# Design review: a minibinder for a CHC2-type zinc finger protein

The target is a zinc finger CHC2-type domain-containing protein from Ktedonobacterales, or possibly one domain of it.

Target sequence: MTPEPLAFPRAARSTTTGLIAWVNEELDLRDVVEKTRPETALRDAGKGCIGWCPWHDDTSAQSDGTPGTPSLYVVRDKLHGWSWRCLSTNCGANSGPMHHAFDWLLWHCAGQLPQAMALANEWKGQRDE

Starting minibinder, 92 residues: MTKEEVIEAYKELIDFMEALEDFIEKRLKKEKSEELEDLLDVVRYYKGRFEKVLRQLERRYDEEKIEVYYEYYEYMKRFFEEEFEELVKELR

Predicted structure:
């Protein structure tokens, strides 16, 4: 059986479309998180999702064997759209305003902007096909 | 850090972002570049986020958040200085 050839995005991308706006407004942040960081193990928690933060050690058992507490929060609301934050005040991902999907890509790429932009462009190219 | 110091830090950061935005826009008028358009999109996005923080700091005093917002300022200032290093050098 010959595998289906991978569909590569065409090289051209729209120069008139805001890439970050597209990422933040058109992607389901839950899918973004699950595709990039499945170790978060997101689960529904009413109006949002909760999971393990990938940027600090959320998952280690406490010294008494008690499991750690998930602190990654992903939510959608009417005013801000999809947003996320780590609820641990000792984690850098707690700092600043609630984050959006593009911020997730940037954090996922360890602050490497070219990699985050390349990933966003790759996904936009696949979606537009 | 005092509230006033953090407010001044964000004003400085926003001024820096405006300088980057202006520089990139001028370059785009001379020559089309998908890379520069992407960078402009990033600059505009984060400038808006910094402006939102500034408004929150000016309207509300929340001593618990002062350190959180200063940490974000330091992270984002360093991020832009490093990732836009070549453009920053050209601003001179």
């Amino acid at each position: 059986m010959t595998p289906e050839p991978l569909a590569f995005p065409r090289a051209a991308r729209s120069t008139t479309t805001g890439l970050i706006a597209w990422v933040n407004e058109e992607l389901d942040l839950r899918d973004v998180v699950e595709k990039t960081r499945p170790e978060t193990a997101l689960r529904d928690a009413g109006k949002g999702c909760i999971g393990w933060c990938p940027w600090h050690d959320d998952t280690s058992a406490q010294s008494d064997g008690t499991p750690g507490t998930p602190s990654l929060y992903v939510v959608r609301d009417k005013l801000h759209g999809w947003s996320w934050r780590c609820l641990s005040t000792n984690c850098g991902a707690n700092s600043g305003p609630m984050h959006h999907a593009f911020d997730w890509l940037l954090w996922h790429c360890a602050g490497q902007l070219p990699q985050a932009m390349a990933l966003a462009n790759e996904w936009k190219g696949q979606r537009d096909e | 850090m005092t509230k006033e110091e953090v407010i001044e830090a964000y004003k400085e950061l926003i001024d820096f972002m405006e300088a980057l935005e202006d520089f990139i826009e001028k370059r785009l008028k001379k020559e089309k570049s998908e890379e520069l358009e992407d960078l402009l999109d990033v600059v505009r996005y984060y400038k808006g986020r910094f402006e939102k923080v500034l408004r929150q700091l000016e309207r509300r005093y929340d001593e618990e958040k002062i350190e959180v917002y200063y940490e974000y300022y330091e992270y984002m200032k360093r991020f832009f200085e490093e990732e836009f290093e070549e453009l920053v050098k050209e601003l001179r």

The target site combines a largely hydrophobic helical surface (Ile20, Leu106, Leu113, Met117), the acidic Asp103, and a loop running through Ser95, Gly96 and Pro97. The starting binder covers it with helix 2, which carries Val42, Tyr45, Tyr46 and Arg49, and helix 3, which carries Val68, Tyr69, Tyr72 and Phe79.

The structures, and whether each change strengthens, weakens or maintains binding, come from computation rather than measurement. Each trial makes several replacements in the template, the best design so far.

## Trial 1: aspartate 38 to glutamine, valine 68 to serine, glutamate 82 to aspartate

The modelled interaction gets stronger, and this variant becomes the template. Binder position 38 trades a salt bridge with target Arg13 for a hydrogen bond to Asn121. Where the binder's Val68 rested against target Ser95, serine hydrogen bonds to the Gly96 backbone. Either new bond may contribute, while position 82 makes no lasting contact.

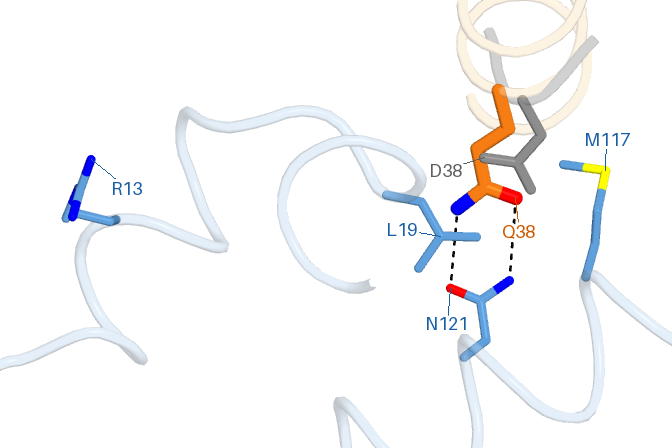
Aspartate 38 to glutamine, with the old side chain gray, the new one orange, and target Arg13, Met117 and Asn121 blue. Dashes in these pictures mark polar contacts in a single prediction; the description keeps to bonds found in a majority of the models.

## Trial 2: aspartate 41 to alanine, tyrosine 46 to histidine, phenylalanine 79 to leucine

These replacements leave the modelled interaction far weaker, and the binder cannot be placed reliably. In the template, binder Tyr46 lies against target Phe102 and hydrogen bonds to Asp103, while binder Phe79 covers target Leu106 and Leu113. Shortening these side chains plausibly costs more than losing the binder's marginal Asp41.

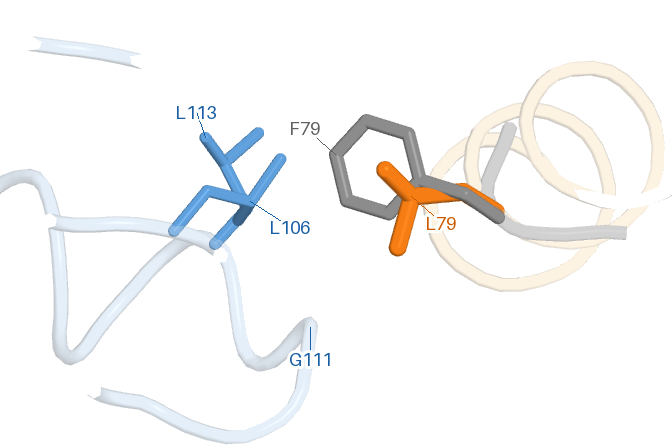
Phenylalanine 79 to leucine, overlaid on the template's pose beside target Leu106, Gly111 and Leu113.

## Trial 3: lysine 52 to serine, valine 53 to threonine, arginine 59 to asparagine, tyrosine 61 to phenylalanine

The result is a stronger modelled interaction, so all four carry forward. Only position 53 touches the target, and threonine meets target Pro97 more lightly than valine did. Elsewhere, binder Arg49 gains contact with target His100, and binder Leu87 with target Leu113 and Pro114. The replaced residues' own contacts do not explain the gain.

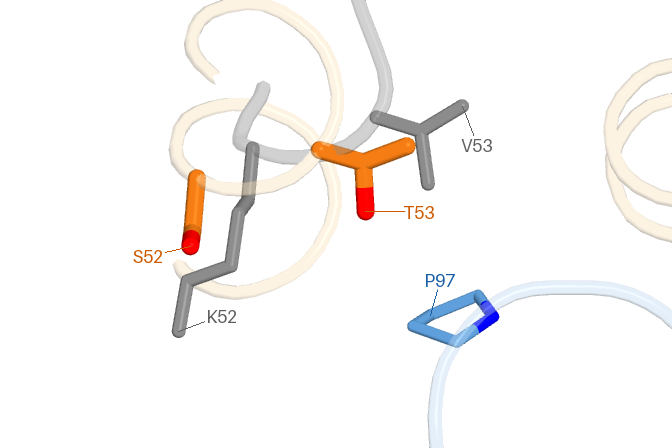
Valine 53 to threonine and lysine 52 to serine, with target Pro97.

## Trial 4: tyrosine 75 to phenylalanine, phenylalanine 79 to valine

This pair strengthens the modelled interaction and joins the template. Binder Tyr75 only grazed target Gly111; without its hydroxyl, the ring settles against Leu106, Trp107 and Gly111. Binder Val79 keeps target Leu106 and exchanges Leu113 for Gly111. The smaller residue may make room for the less polar ring one helical turn away. Binder Tyr45 also switches its hydrogen bond from target Asp103 to Asn24.

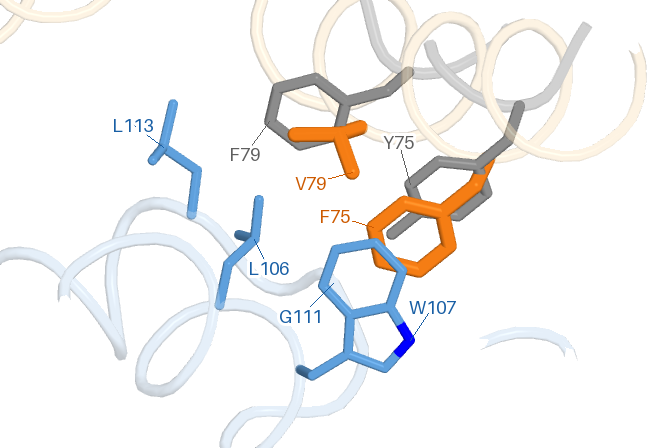
Phenylalanine 79 to valine and tyrosine 75 to phenylalanine, with target Leu106, Trp107, Gly111 and Leu113.

## Trial 5: tyrosine 45 to alanine, serine 68 to alanine, methionine 76 to asparagine, glutamate 83 to arginine

The modelled interaction weakens, and the template stays. Binder Tyr45 had covered target Ile20, and binder Met76 target Leu106 and Trp107. Losing that hydrophobic bulk may be why the binder shifts, bringing its Ala45 to the target loop and its Ala68 to target Leu113 and Met117. Neither Asn76 nor Arg83 holds a contact with the target.

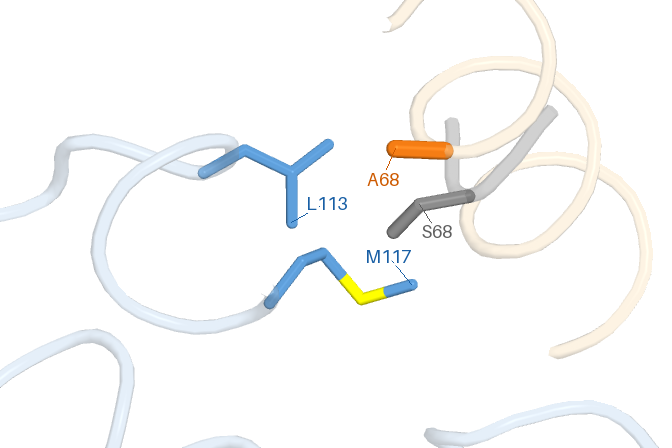
Serine 68 to alanine near target Leu113 and Met117, with the template overlaid on the new pose.

## Trial 6: arginine 49 to lysine, glutamate 64 to arginine, tyrosine 72 to asparagine

Little changes in the strength of the modelled interaction, so the template is kept. Binder Lys49 preserves arginine's salt bridge to target Asp103 and hydrogen bond to the Met98 backbone. Binder Asn72 gives up much of tyrosine's spread over the target loop and Trp107, but bonds to the target's Gly92 backbone, which may compensate.

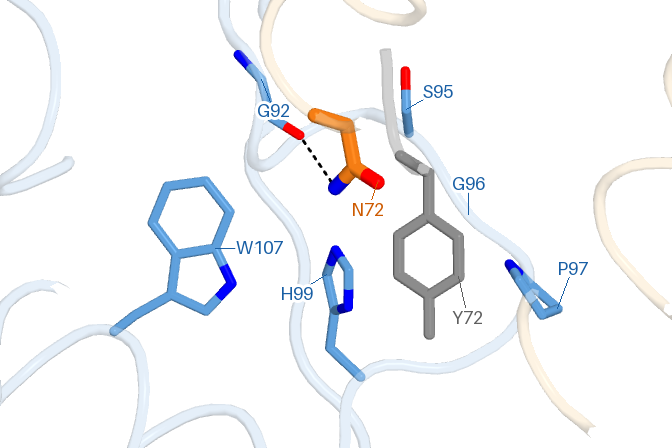
Tyrosine 72 to asparagine, with target Gly92, Ser95, Pro97 and Trp107.

## Trial 7: glutamate 64 to arginine, glutamate 67 to arginine

The modelled interaction holds about level, and neither replacement is adopted. These helix 3 positions make no persistent target contact with either charge, which probably explains the tolerance.

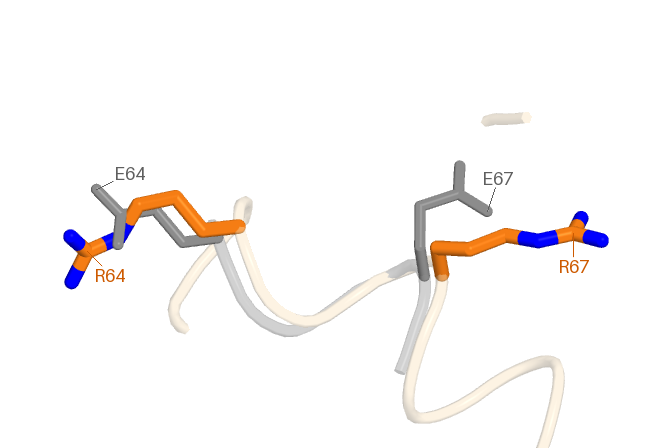
Glutamates 64 and 67 to arginine, with no target residue near enough to draw.

## Trial 8: serine 68 to alanine, phenylalanine 75 to tyrosine, glutamate 83 to alanine

This variant roughly matches the template's modelled interaction and does not displace it. Binder Ala68 loses the hydrogen bonds to target Gly96, and binder Tyr75 loses target Leu106, while binder Ala83 settles against target Leu113. The Gly96 bonds therefore seem dispensable in this combination.

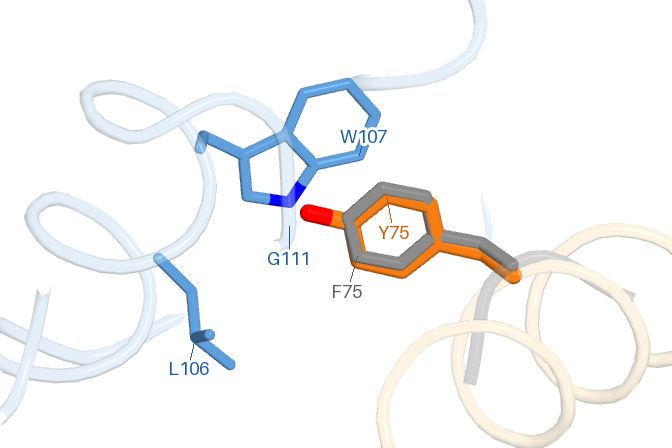
Phenylalanine 75 to tyrosine, with target Leu106, Trp107 and Gly111.

## Trial 9: leucine 39 to valine, aspartate 41 to tyrosine, tyrosine 72 to leucine, glutamate 83 to tyrosine

The modelled interaction is essentially unchanged, and the template remains. Binder Leu72 meets only target Gly92, giving up tyrosine's broad loop coverage. The new tyrosines may offset this, with position 41 against target Ile20 and position 83 against target Leu113 and Pro114. Binder Val39 retains target Met117.

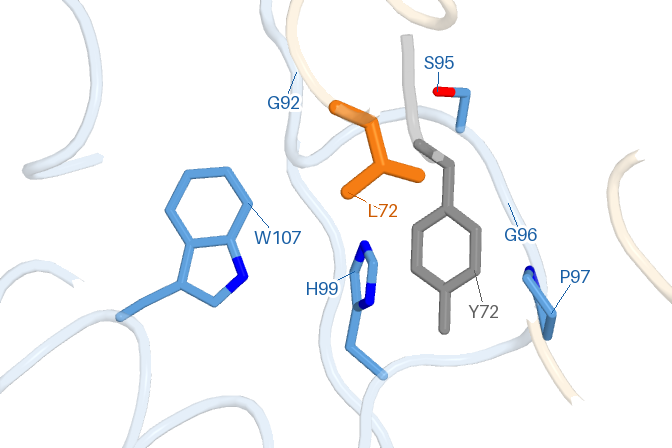
Tyrosine 72 to leucine, with target Gly92, Ser95, Pro97 and Trp107.

## Trial 10: leucine 39 to arginine, tyrosine 45 to glutamate, arginine 49 to methionine, tyrosine 69 to lysine

A much weaker modelled interaction rules this set out. Binder Met49 cannot reproduce arginine's polar bonds to target Asp103 and Met98. Binder Glu45 still meets target Ile20 but loses the Asn24 bond, and binder Lys69 leaves target Gly96 and Pro97. Any of these losses could matter; position 39 keeps its contact with target Met117.

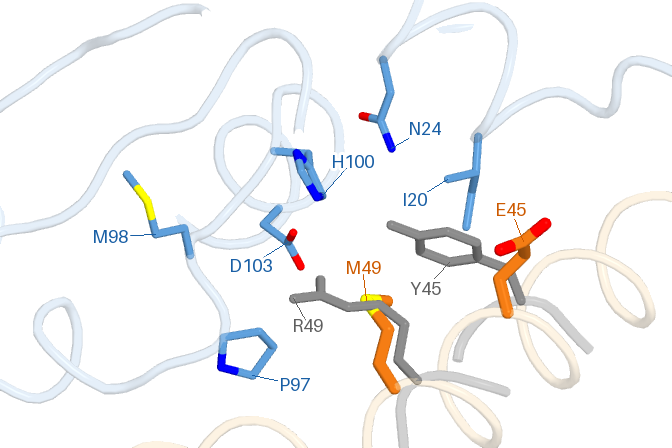
Tyrosine 45 to glutamate and arginine 49 to methionine, with target Ile20, Asn24, Met98 and Asp103.

## Trial 11: leucine 39 to phenylalanine, glutamate 71 to aspartate, glutamate 83 to lysine

With the modelled interaction about as strong as before, the template stands. Binder Phe39 contacts target Leu113 instead of Met117, and binder Lys83 lies along target Leu113 and Pro114. Position 71 still only skims target Ser95. These positions appear accommodating.

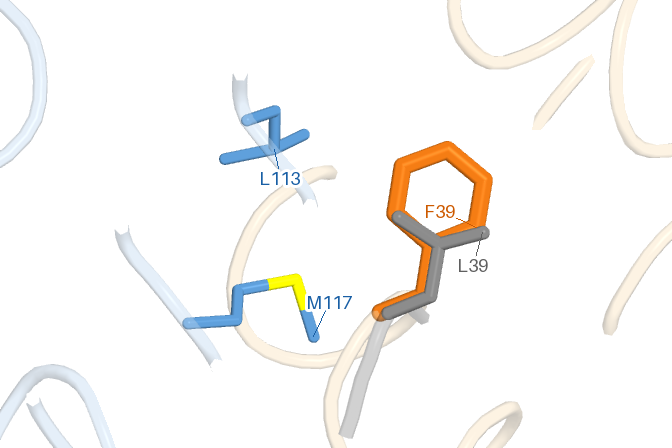
Leucine 39 to phenylalanine, with target Leu113 and Met117.

## Trial 12: leucine 39 to tyrosine, tyrosine 72 to arginine

The modelled interaction weakens sharply, and the pair is dropped. Binder Tyr39 reaches both target Leu113 and Met117, but binder Arg72 scarcely meets the loop that tyrosine covered, and its neighbor Tyr69 loses target Gly96 and Pro97. A long, charged side chain may suit this loop poorly, though its effect is not isolated.

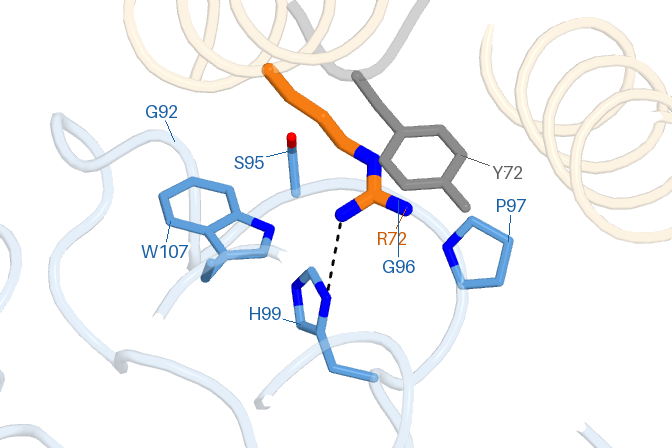
Tyrosine 72 to arginine, with target Ser95, Gly96, Pro97 and Trp107.

## Trial 13: glutamate 35 to lysine, tyrosine 69 to phenylalanine, valine 79 to leucine

Together these make the modelled interaction far weaker, and none is kept. Binder Phe69 retains the loop contacts, and position 35 stays marginal. Binder Leu79 reaches target Leu113 instead of Gly111, while binder Phe75 loses target Leu106 and Gly111, suggesting that leucine crowds the ring. The salt bridge from binder Arg49 to target Asp103 also disappears.

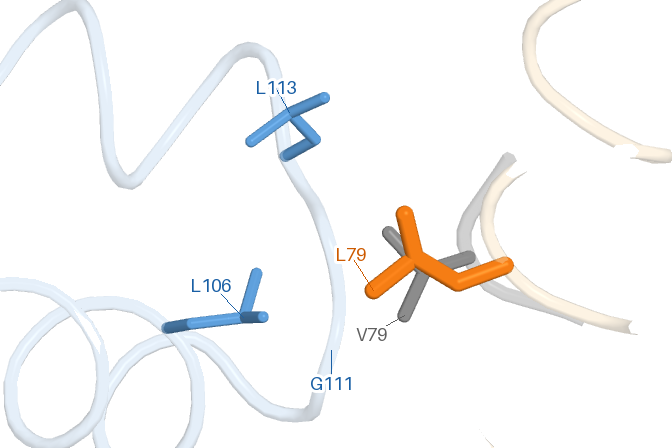
Valine 79 to leucine, with target Leu106, Gly111 and Leu113.

## Trial 14: arginine 49 to lysine, phenylalanine 75 to tyrosine, glutamate 83 to alanine

The modelled interaction gets weaker, leaving the template in place. Binder Lys49 keeps arginine's polar bonds, and binder Tyr75 hydrogen bonds to the backbone of target Leu106 and Trp107. However, the binder's Ser68 and Tyr69 lose loop contacts. Each replacement appeared earlier in a neutral trial, so tolerance seems to depend on the combination.

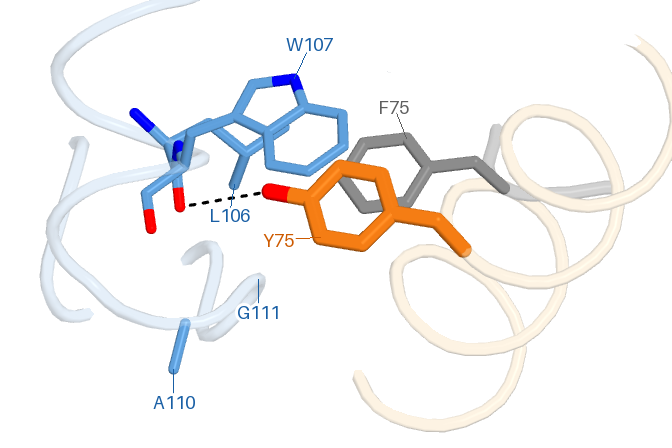
Phenylalanine 75 to tyrosine, with target Leu106, Trp107, Ala110 and Gly111.

## Trial 15: valine 42 to tyrosine, tyrosine 69 to methionine, phenylalanine 80 to isoleucine

This set greatly weakens the modelled interaction and is discarded. Binder Val42 fitted among target Ile20, Leu113 and Met117; tyrosine trades Met117 for Phe102 and may be too bulky. Binder Met69 also loses target Pro97, and binder Ile80 loses target Leu113, so the cost may be shared.

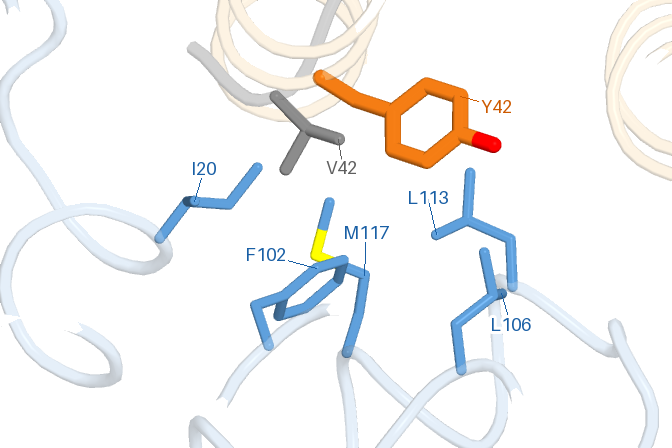
Valine 42 to tyrosine, with target Ile20, Phe102, Leu113 and Met117.

## Trial 16: tyrosine 45 to aspartate, tyrosine 72 to histidine, phenylalanine 75 to tyrosine, phenylalanine 80 to isoleucine

The modelled interaction falls far below that of the template, which is retained. No dependable binding arrangement emerges, so the new contacts are unknown. The original rings covered target Ile20, the loop, Trp107 and Leu113, and altering them together probably removes too much nonpolar contact.

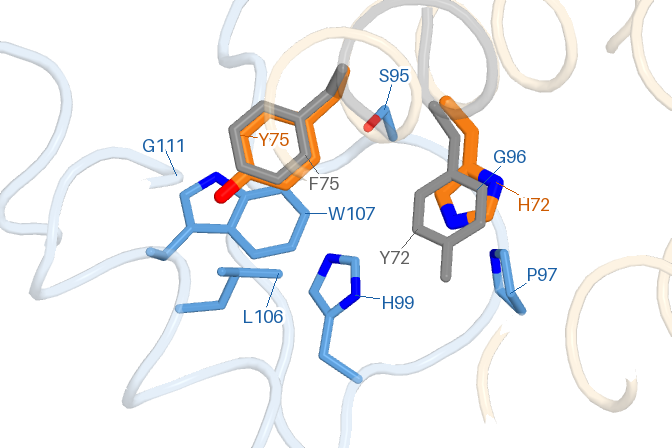
Tyrosine 72 to histidine and phenylalanine 75 to tyrosine, overlaid on the template's pose near target Pro97, Leu106 and Trp107.

## Trial 17: tyrosine 45 to alanine, tyrosine 46 to arginine, threonine 53 to phenylalanine, serine 68 to glycine

Here the modelled interaction is much weaker, and nothing carries forward. The binder shifts, and its tyrosines' hydrogen bonds to target Asn24 and Asp103 are gone. Binder Gly68, a residue that tends to destabilize helices, only brushes the target. Binder Phe53 gains target Gly96 and Pro97, apparently too little to compensate.

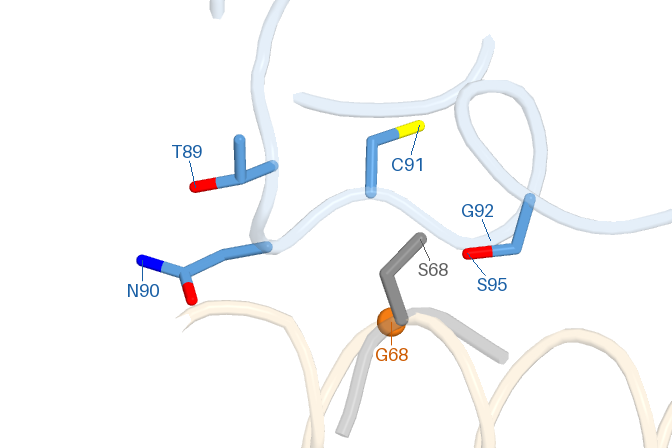
Serine 68 to glycine near target Thr89 to Gly92 and Ser95, with the template overlaid on the new pose.

## Trial 18: tyrosine 69 to glycine, phenylalanine 75 to threonine, valine 79 to alanine

Shrinking these side chains severely weakens the modelled interaction, so the template stays. Binder Gly69 loses target Gly96 and Pro97, binder Thr75 loses target Leu106 and Trp107, and binder Ala79 retains only target Leu106. Helix 3 likely lacks the bulk to fill the site.

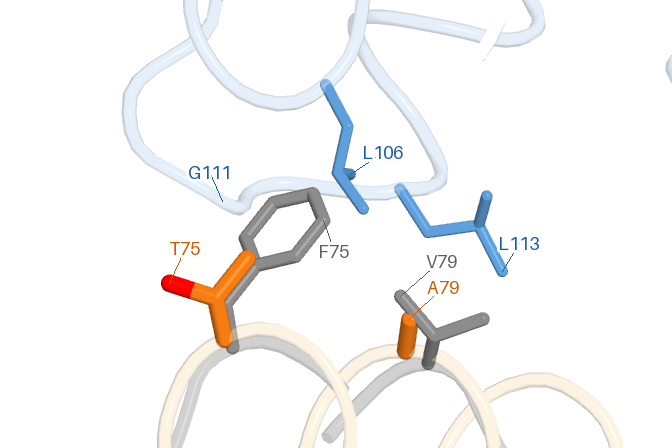
Valine 79 to alanine and phenylalanine 75 to threonine near target Leu106, Gly111 and Leu113, with the template overlaid on the new pose.

## Trial 19: glutamate 35 to glutamine, glutamate 71 to aspartate, phenylalanine 75 to leucine, phenylalanine 80 to arginine

The variant has a weaker modelled interaction and is set aside. The binder moves, with its Leu75 meeting target Trp107, Ala110 and Gly111 but no longer Leu106. Binder Arg80 loses target Leu113, plausibly because a charged group suits that nonpolar surface poorly. Positions 35 and 71 make little or no contact.

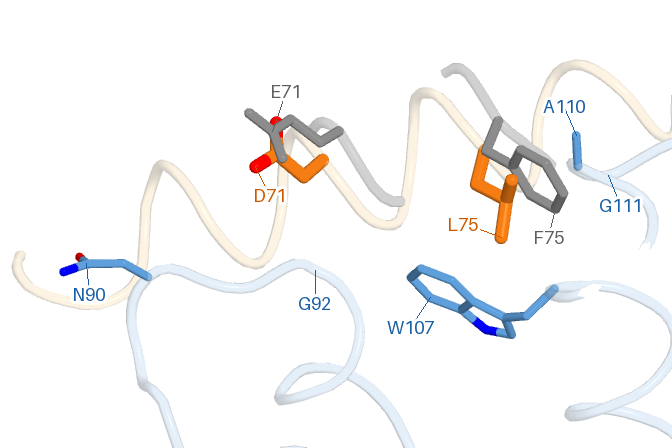
Phenylalanine 75 to leucine and glutamate 71 to aspartate near target Asn90, Gly92, Trp107 and Gly111, with the template overlaid on the new pose.

## The final design and what the target wants

The best design comes from trial 4 and includes the replacements of trials 1 and 3. Its modelled interaction is far stronger than the starting design's, and its interface is predicted with confidence.

Final sequence: MTKEEVIEAYKELIDFMEALEDFIEKRLKKEKSEELEQLLDVVRYYKGRFESTLRQLENRFDEEKIESYYEYYEFMKRVFEDEFEELVKELR

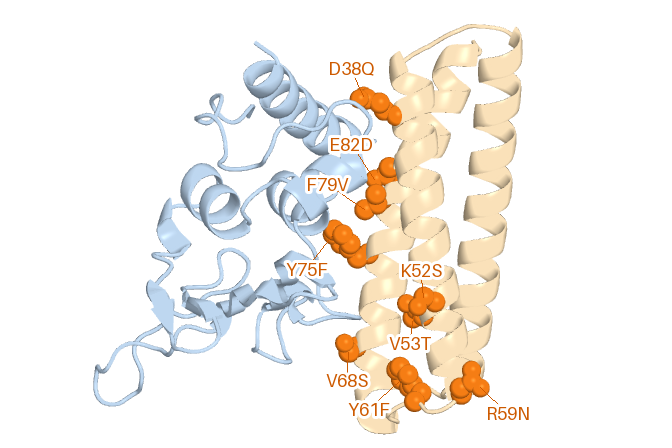
The final complex, with the target pale blue, the binder pale orange, and side chains that differ from the start as orange spheres.

No replacement is tested alone, so preferences at single positions are inferences. On helix 2, the predictions favor a compact hydrophobic Val42 among target Ile20, Leu113 and Met117. They favor tyrosines at binder positions 45 and 46, which combine ring contacts with hydrogen bonds to target Asn24 and Asp103. Position 49 suits a positive charge facing target Asp103, and glutamine at 38 can reach target Asn121.

On helix 3, they favor Tyr69 and Tyr72 over the target's Gly96 and Pro97, although asparagine or leucine at 72 is tolerated in some combinations. Binder Ser68 adds bonds to the loop backbone that are not always needed. The binder's Phe75, Met76, compact Val79 and Phe80 supply nonpolar cover for target Leu106, Trp107, Gly111 and Leu113.

Binder positions 39, 64, 67 and 83 appear to allow variety. The predictions disfavor combinations that replace the binder's Tyr45, Tyr46, Tyr69 or Phe80, remove the charge at 49, enlarge 42, put arginine at 72, or use leucine or alanine at 79.